Researcher: The target is an ArsR family transcriptional regulator, possibly just one domain of it: MSGSDQLSAVFSALADPTRRAILAELADRDATVTELTAPLPISMPAVSRHLKALERAGLISRTRSGKLRMSRIEAAPLREAADWIERYRRFWDTSLTRLDAHLAAVQAAGRPTDRTTHGPAIPDRESPTKAHDKEN

The starting minibinder is: SDEDLDALFAEFEDEEDEFFDEGDEELNRLLDEAWLSYGPEKDEATIRAAFARVAEYLRRNYPPEDAERGIRFIDRRAEILLAFLAARRQ

In silico complex, binder last:
Amino acid sequence: MSGSDQLSAVFSALADPTRRAILAELADRDATVTELTAPLPISMPAVSRHLKALERAGLISRTRSGKLRMSRIEAAPLREAADWIERYRRFWDTSLTRLDAHLAAVQAAGRPTDRTTHGPAIPDRESPTKAHDKEN
Amino acid sequence: SDEDLDALFAEFEDEEDEFFDEGDEELNRLLDEAWLSYGPEKDEATIRAAFARVAEYLRRNYPPEDAERGIRFIDRRAEILLAFLAARRQ
């Protein structure tokens, strides 16, 4: 298993609420470990371990500024995760659902008969109320 | 100062990556306890006892050369915390 791809690493890193809180702070500004630790109920070494996990996942970079180490959020892996989630947008986007319903209604109005039932699994097993669960 | 603590911690993070980044959950728990033992209500004996538990764990669970390096690392951390505690009382 060659087996952890970058997307898996990103989602594994994001599964932790402390690491998400750290990323939220870094979205506003670059920061040192002390600055990131101040609002958190965990130790500075624990924050450091979370930062190393985020860095391994590519979600942050860490650079030296003099003797300090600054952490900065990296957008590209977040974009890849967002792109993966976006492929399923149609399952929750009511605007697209409403547009689809409107287009179906317009097409049905342009035909002489309007006995089309919704969906292949629904026509013969339909409940009349199920066809009107759509909002709009 | 916070800048001095950040700078020192940055130096120690490189050593921590080389020595402590294996996901040893018990070591991580003991390190967290030691660091969290710092506070205005804690005394030196409590802080030293917490770091002593880390040292004992390292001696029991790591090869001697690795344990020795780790113990020097945590001894420096313990002394930094004790110095910050003493300075706050001034």
């Amino acid at each position: 298993m060659s087996g952890s791809d970058q997307l898996s690493a990103v989602f594994s890193a994001l599964a932790d609420p402390t690491r998400r809180a750290i990323l939220a702070e870094l979205a506003d500004r670059d920061a040192t470990v002390t600055e990131l630790t101040a609002p958190l109920p965990i130790s500075m070494p624990a924050v450091s371990r979370h930062l190393k996990a985020l860095e391994r996942a590519g979600l942050i970079s860490r650079t030296r500024s003099g003797k300090l180490r600054m952490s900065r959020i990296e957008a590209a892996p977040l974009r890849e995760a967002a792109d993966w989630i976006e492929r399923y947008r149609r399952f929750w986007d009511t605007s697209l659902t409403r547009l689809d319903a409107h287009l179906a209604a317009v097409q049905a109005a342009g035909r002489p008969t309007d006995r089309t039932t919704h969906g292949p699994a629904i026509p013969d097993r339909e409940s009349p109320t199920k066809a009107h669960d759509k909002e709009n | 100062s916070d800048e001095d603590l950040d700078a020192l911690f940055a130096e120690f993070e490189d050593e921590e990556d080389e020595f402590f980044d294996e996901g040893d959950e018990e070591l991580n728990r003991l390190l967290d306890e030691a660091w969290l033992s710092y506070g205005p209500e804690k005394d030196e004996a409590t802080i030293r006892a917490a770091f002593a538990r880390v040292a004992e764990y390292l001696r029991r669970n790591y090869p001697p050369e690795d344990a020795e390096r780790g113990i020097r690392f945590i001894d420096r951390r313990a002394e930094i915390l004790l110095a910050f505690l003493a300075a706050r009382r001034q």

Modeller: Nothing here is measured; all structures and effects on binding are computed predictions.

Researcher: What happens with p.Asp6Asn and p.Phe9Met in the binder's first helix?

Modeller: The starting design has no reliable placement on the target, so neither old residue has known partners. This design ranks lower and is dropped. Its placement is also uncertain, leaving no contacts to explain the result.

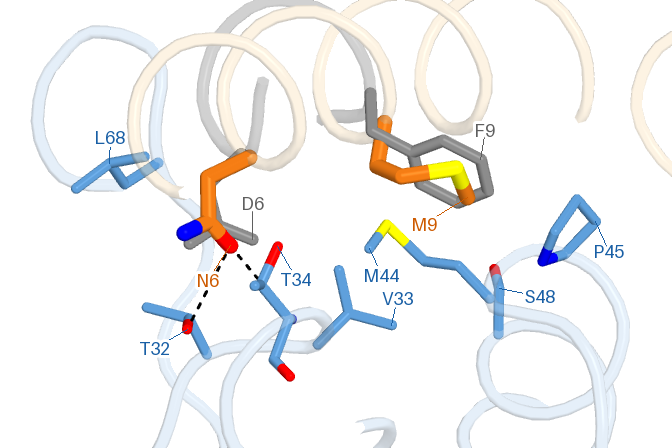
Binder swaps p.Asp6Asn and p.Phe9Met with target Thr32, Thr34 and Met44; close-ups show old side chains gray, new ones orange and target residues blue. In every panel, a dashed line is a polar contact in that particular model; only those that persist from model to model count as bonds in the text.

Researcher: And p.Glu3Trp, p.Asp6Asn and p.Ala10Gln, in the same helix?

Modeller: Again the old contacts are unknown. The combination is computed to be unfavorable, so the start remains the working design. No trustworthy pose emerges. Both designs remove Asp6's charge, but their other swaps could be responsible.

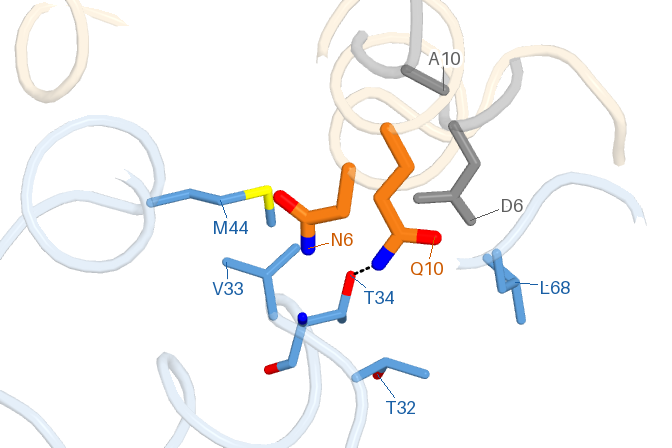
Swaps p.Asp6Asn and p.Ala10Gln with target Thr32, Thr34 and Leu68, the old binder overlaid on the new pose.

Researcher: What about p.Leu58Val in helix 3?

Modeller: Leu58 has no assignable partners either. Computed binding goes up, and this becomes the working design. The binder now has a credible pose, although Val58 makes no consistent contact with the target. The smaller side chain may act indirectly, by changing how the binder's helices fit together.

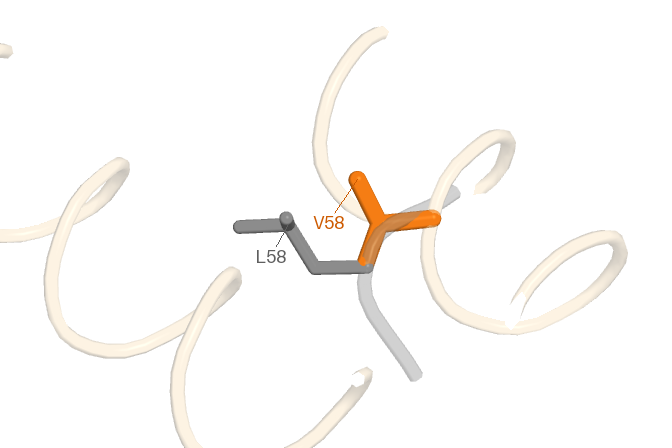
Swap p.Leu58Val, with no target residue close enough to show.

Researcher: How does p.Phe12Ile fare in helix 1?

Modeller: Phe12 has no regular partner on the target. The design ranks lower, so phenylalanine stays. Ile12 has no such partner either; perhaps the aromatic ring supports the binder's own fold better than a smaller, branched side chain.

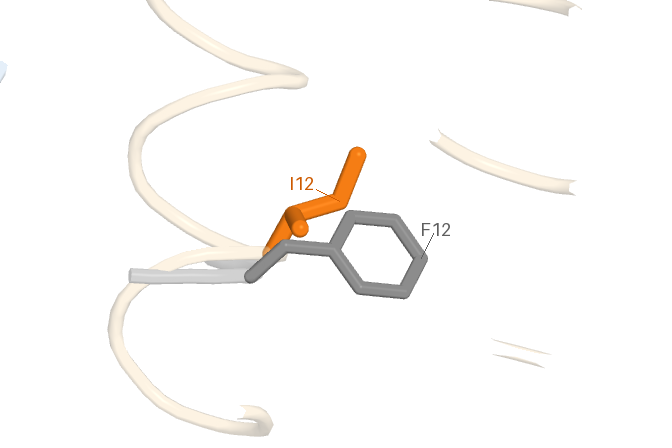
Swap p.Phe12Ile, with no target residue in range.

Researcher: What does p.Asp6Ile do?

Modeller: In the working design, Asp6 rests against target Thr32 and Thr34, hydrogen bonding to both and to the Thr34 backbone. Computed binding goes down sharply, and the swap is rejected. The pose becomes unreliable. Isoleucine's side chain cannot form hydrogen bonds, so this probably removes an anchor.

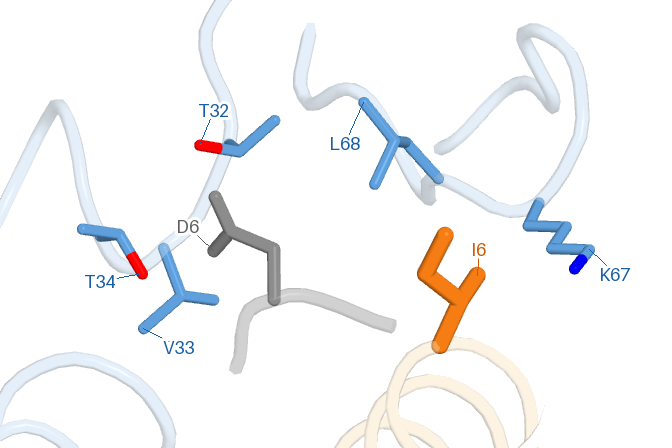
Swap p.Asp6Ile overlaid on the earlier pose, with target Thr32, Val33 and Thr34.

Researcher: Consider p.Asn28His in helix 2 with p.Ala52Gly in helix 3.

Modeller: Asn28 leans on target Arg49, while Ala52 has no lasting target contact. The pair is predicted to be helpful and enters the working design. His28 still meets Arg49, and Gly52 gains no partner. A flat ring may suit arginine's planar end, but either swap could account for the gain.

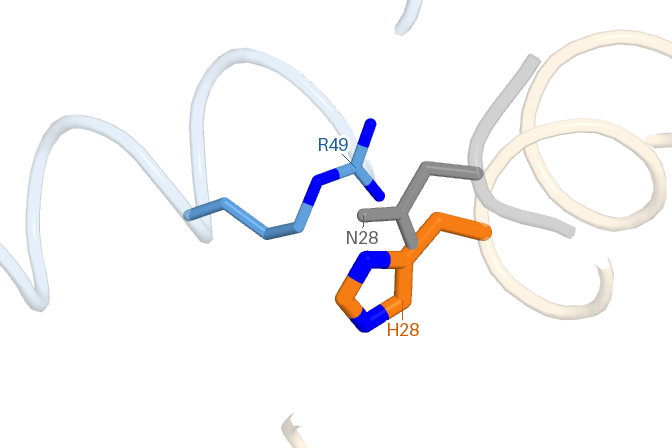
Swap p.Asn28His with target Arg49.

Researcher: What if position 6 stays polar, with p.Asp6Gln?

Modeller: Asp6 still holds its hydrogen bonds to target Thr32 and Thr34. The swap is computed to be strongly unfavorable and is discarded. Confidence in the pose is lost. Glutamine can hydrogen bond but is longer and neutral, so this site seems to need aspartate's short reach, its charge, or both.

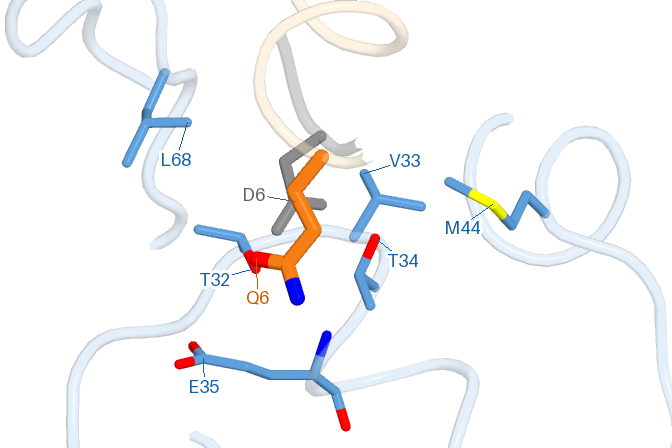
Swap p.Asp6Gln overlaid on the earlier pose, with target Thr32, Thr34 and Met44.

Researcher: And p.Glu13Ile, further along helix 1?

Modeller: Glu13 lies against target Ser48, hydrogen bonds to it, and forms salt bridges with Arg62 and Arg69. This design ranks far lower, so glutamate stays. The binder no longer settles convincingly on the target, probably because a hydrocarbon side chain leaves those arginines without their counter-charge.

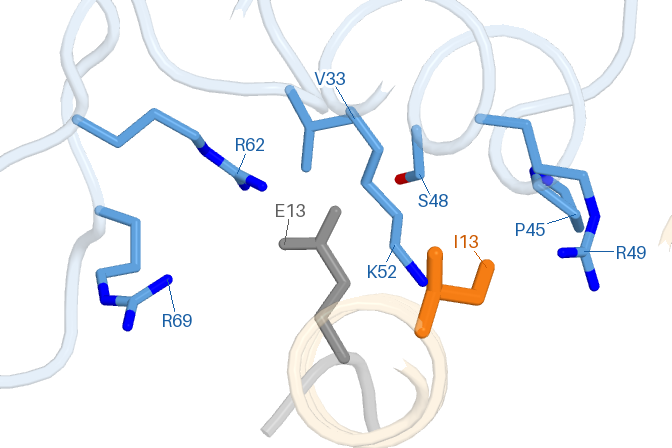
Swap p.Glu13Ile with target Ser48, Arg62 and Arg69.

Researcher: How about p.Phe9Met together with p.Asp66Asn and p.Asp75Glu?

Modeller: Phe9 nestles against target Val33, Met44, Pro45 and Ser48; the aspartates, in helix 4, have no steady partners there. Computed binding goes up, and all three swaps carry forward. Met9 keeps Val33, Met44 and Pro45 but not Ser48, and binder Ala7 loses target Lys67. Asn66 and Glu75 remain unengaged. Flexible methionine may fit this nonpolar patch well, though its contribution is not isolated. Its earlier appearance, alongside p.Asp6Asn, evidently did not rule it out.

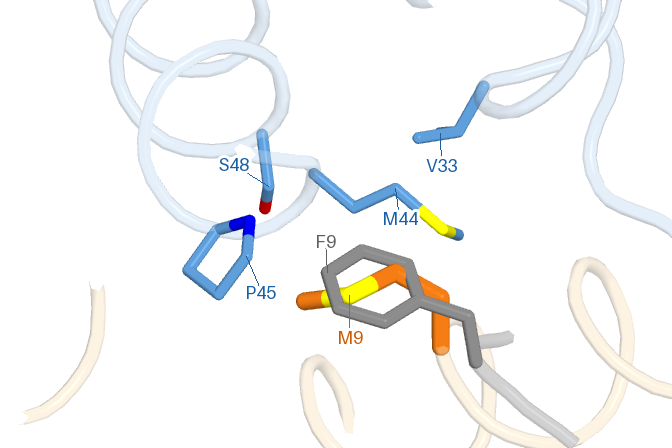
Swap p.Phe9Met with target Val33, Met44, Pro45 and Ser48.

Researcher: What comes of p.Ala10Arg with p.Glu22Asp?

Modeller: Ala10 just grazes target Arg64, Lys67 and Arg69, and Glu22, in a loop, forms a salt bridge with target Arg56. The pair is predicted to be very harmful and is not kept. Arg10 contacts Lys67 and Arg69 and hydrogen bonds to the Lys67 backbone, but brings positive charge close to Arg64. The shorter Asp22 hardly reaches Arg56, and binder Asp6 loses a hydrogen bond to the target's Val33 backbone. Repulsion and the lost salt bridge are both plausible causes.

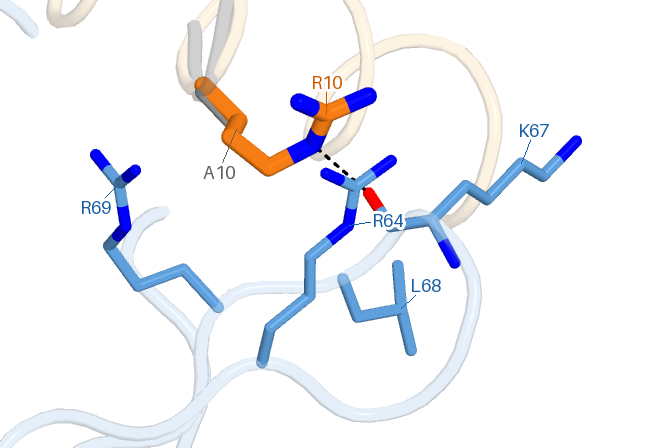
Swap p.Ala10Arg with target Arg64, Lys67 and Arg69.

Researcher: What about p.Leu5Val and p.Trp35Met?

Modeller: Leu5 in helix 1 and Trp35 in helix 2 both touch target Met44, and Trp35 also covers Pro45. The design ranks lower, and both swaps are dropped. Val5 keeps Met44, while Met35 meets Pro45 and Arg49 in a shifted pose. Binder Glu16 gains a salt bridge to Arg49, and His28 trades packing against Arg49 for a hydrogen bond to it and contact with Arg56. However, Met9 loses Pro45 and Glu22 loses its salt bridge. Smaller side chains may cover the nonpolar patch less well.

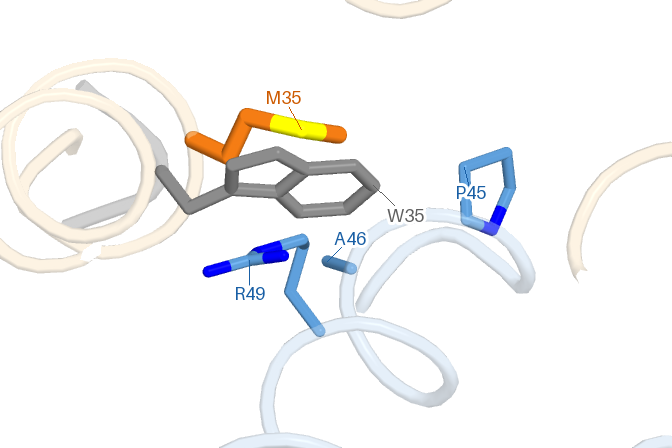
Swap p.Trp35Met with target Pro45, Ala46 and Arg49, the old binder overlaid on the new pose.

Researcher: And p.Asp6His with p.His28Trp?

Modeller: Asp6 hydrogen bonds to target Thr32, Thr34 and the backbone of Val33 and Thr34, and also touches Leu68. His28 lies against target Arg49. Computed binding goes down steeply, leaving the working design unchanged. No dependable pose remains. Given the other position 6 results, losing aspartate could be enough, so tryptophan's own effect is unknown.

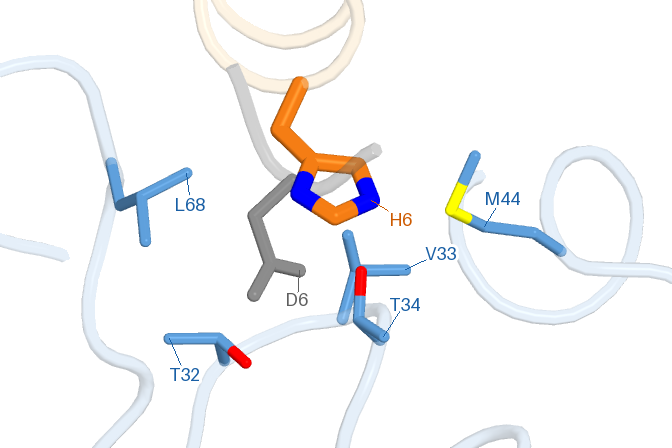
Swap p.Asp6His with target Thr32, Val33, Thr34 and Leu68.

Researcher: How does p.Pro40Arg do in helix 2?

Modeller: Pro40 makes no sustained contact with the target. The swap is computed to be favorable and joins the working design. Arg40 only brushes target Pro41, but binder Leu36 gains Ile42 and Ala7 regains Lys67, while Asp6 gives up its bond to the Val33 backbone. Replacing proline may let the helix settle differently, which could matter more than arginine's faint contact.

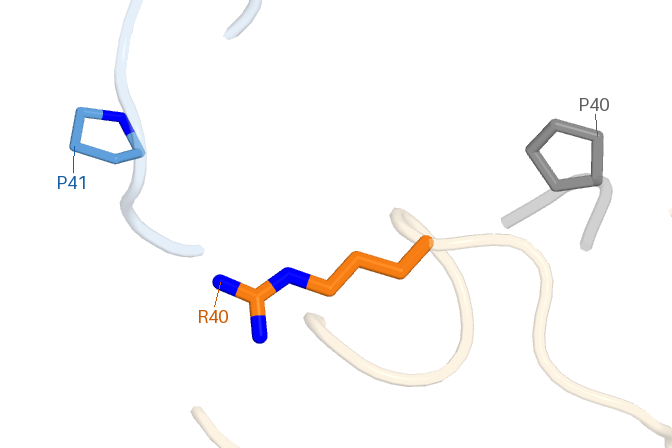
Swap p.Pro40Arg with target Pro41, the old binder overlaid on the new pose.

Researcher: What happens with p.Met9Lys?

Modeller: Met9 sits against target Val33, Met44 and Pro45. The design ranks much lower, so methionine stays. Its placement becomes uncertain. Lysine is similarly long and flexible, but its charge is probably costly to bury on a patch that accepts both methionine and phenylalanine.

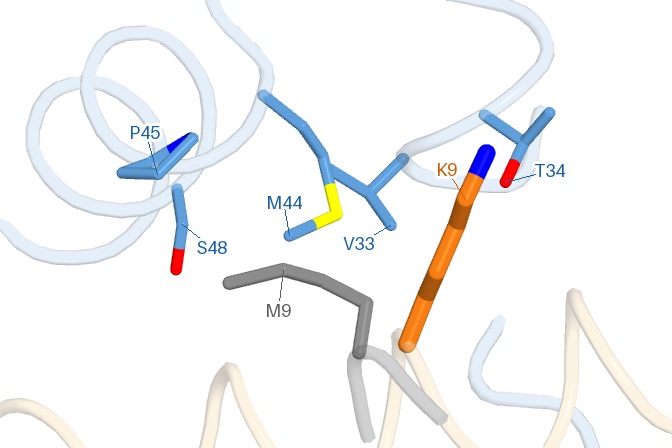
Swap p.Met9Lys with target Val33, Met44 and Pro45.

Researcher: Consider p.Ala10Ser with p.Glu13Leu.

Modeller: Ala10 skims target Arg64, Lys67 and Arg69. Glu13 bridges to Arg62 and Arg69, hydrogen bonds to Ser48 and touches Lys52. The pair is predicted to be severely harmful and is set aside. Ser10 only grazes Arg69, and Leu13 lies against Val33, Met44, Pro45 and Ser48. Binder Asp4 and Asp17 gain salt bridges to Lys67 and Lys52, respectively, but Asp2 loses Thr34, Leu5 loses Met44, and Asp6 loses its Thr34 backbone bond. As with isoleucine, the missing charge at 13 is the likely problem, though serine may contribute.

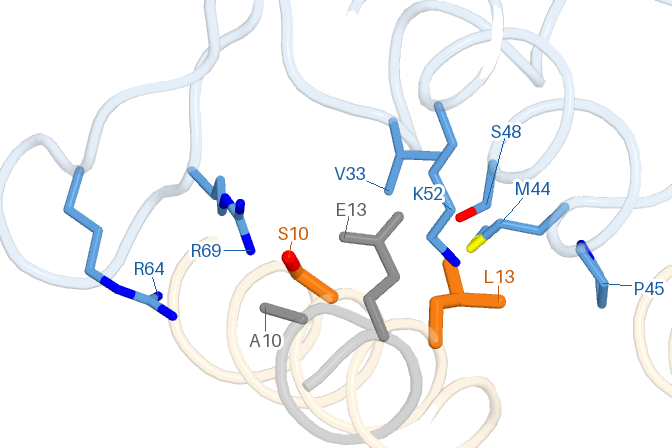
Swaps p.Glu13Leu and p.Ala10Ser with target Met44, Ser48 and Arg69.

Researcher: What about p.Ala7Leu and p.Asp32Asn?

Modeller: Ala7 touches target Lys67. Asp32, in helix 2, rests on and hydrogen bonds to target Ser43, and pairs with Arg49. Computed binding goes down, so neither swap is kept. Leu7 reaches both Lys67 and Leu68. Asn32 hydrogen bonds to Ser43 and its backbone but cannot form the salt bridge, and binder Glu25 now pairs with Arg49. Asp6 also loses Leu68, and Glu13 loses Lys52. The cause could be the lost charge or leucine displacing Asp6 from Leu68.

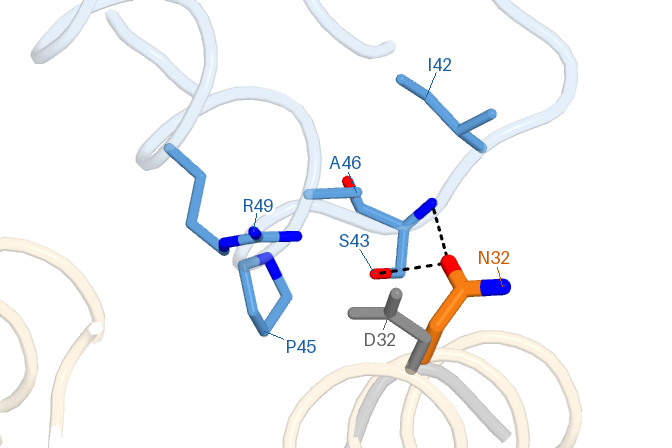
Swap p.Asp32Asn with target Ser43 and Arg49.

Researcher: And p.Gly23Asn, p.Lys42Glu and p.Ala83Glu?

Modeller: Gly23 and Lys42 are in loops and Ala83 is in helix 4, none with a persistent target contact. Together the swaps are predicted to be harmless, ranking about level, and the working design is retained. The new residues also lack steady partners, which may explain the small effect.

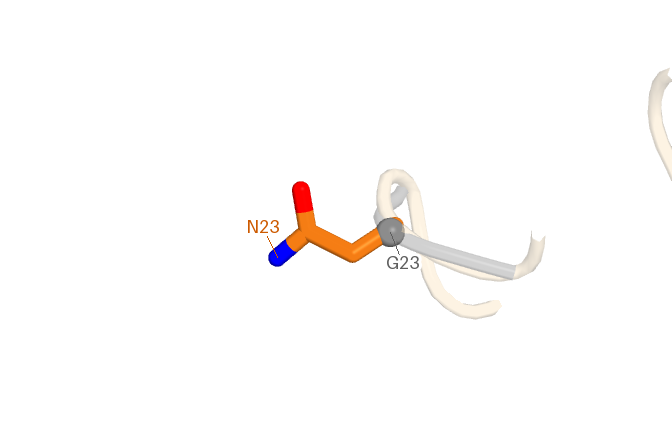
Swap p.Gly23Asn, with no target residue near enough to draw.

Researcher: Which design is best overall?

Modeller: The one carrying p.Phe9Met, p.Asn28His, p.Pro40Arg, p.Ala52Gly, p.Leu58Val, p.Asp66Asn and p.Asp75Glu. It ranks far higher than the start and has a confident predicted interface: SDEDLDALMAEFEDEEDEFFDEGDEELHRLLDEAWLSYGREKDEATIRAAFGRVAEYVRRNYPPENAERGIRFIERRAEILLAFLAARRQ

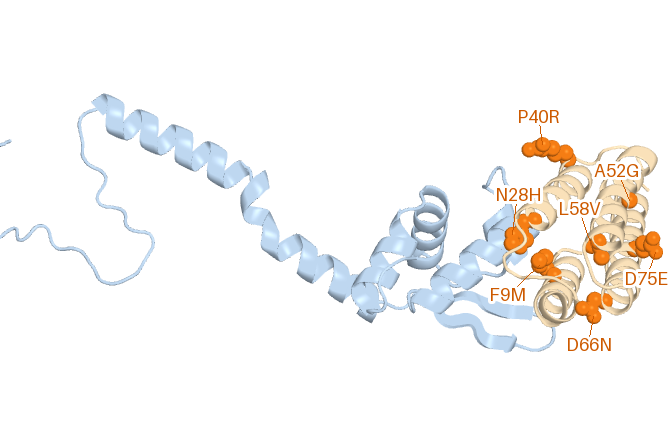
The final complex, target pale blue and binder pale orange, with side chains that differ from the start as orange spheres.

Researcher: What does this target want from a binder?

Modeller: The predictions favor a nonpolar center flanked by acidic side chains, presented mainly by helices 1 and 2. The best-supported binder positions are 6, 9 and 13. Position 6 favors aspartate, hydrogen bonding to target Thr32 and Thr34. Position 9 favors a sizeable nonpolar residue, such as methionine, against Val33, Met44 and Pro45. Position 13 favors glutamate, reaching Ser48, Arg62 and Arg69.

Around these, binder Leu5, Trp35 and Leu36 cover the target's stretch from Ile42 to Pro45, and His28 lies against Arg49. Binder Asp14 pairs with target Arg64 and Arg69, Glu16 with Lys52, Glu22 with Arg56, and Asp32 with Arg49. None of these binder residues is tested alone, so their individual importance is less certain.

The predictions argue against replacing Asp6, making position 13 hydrophobic or putting lysine at 9. More tentatively, they discourage positive charge at 10, a shorter acid at 22, a neutral residue at 32 and smaller side chains at 5 and 35. Positions with little or no target contact matter too: the predictions favor Phe12, Arg40 and Val58, possibly because they shape the helices that carry the interface.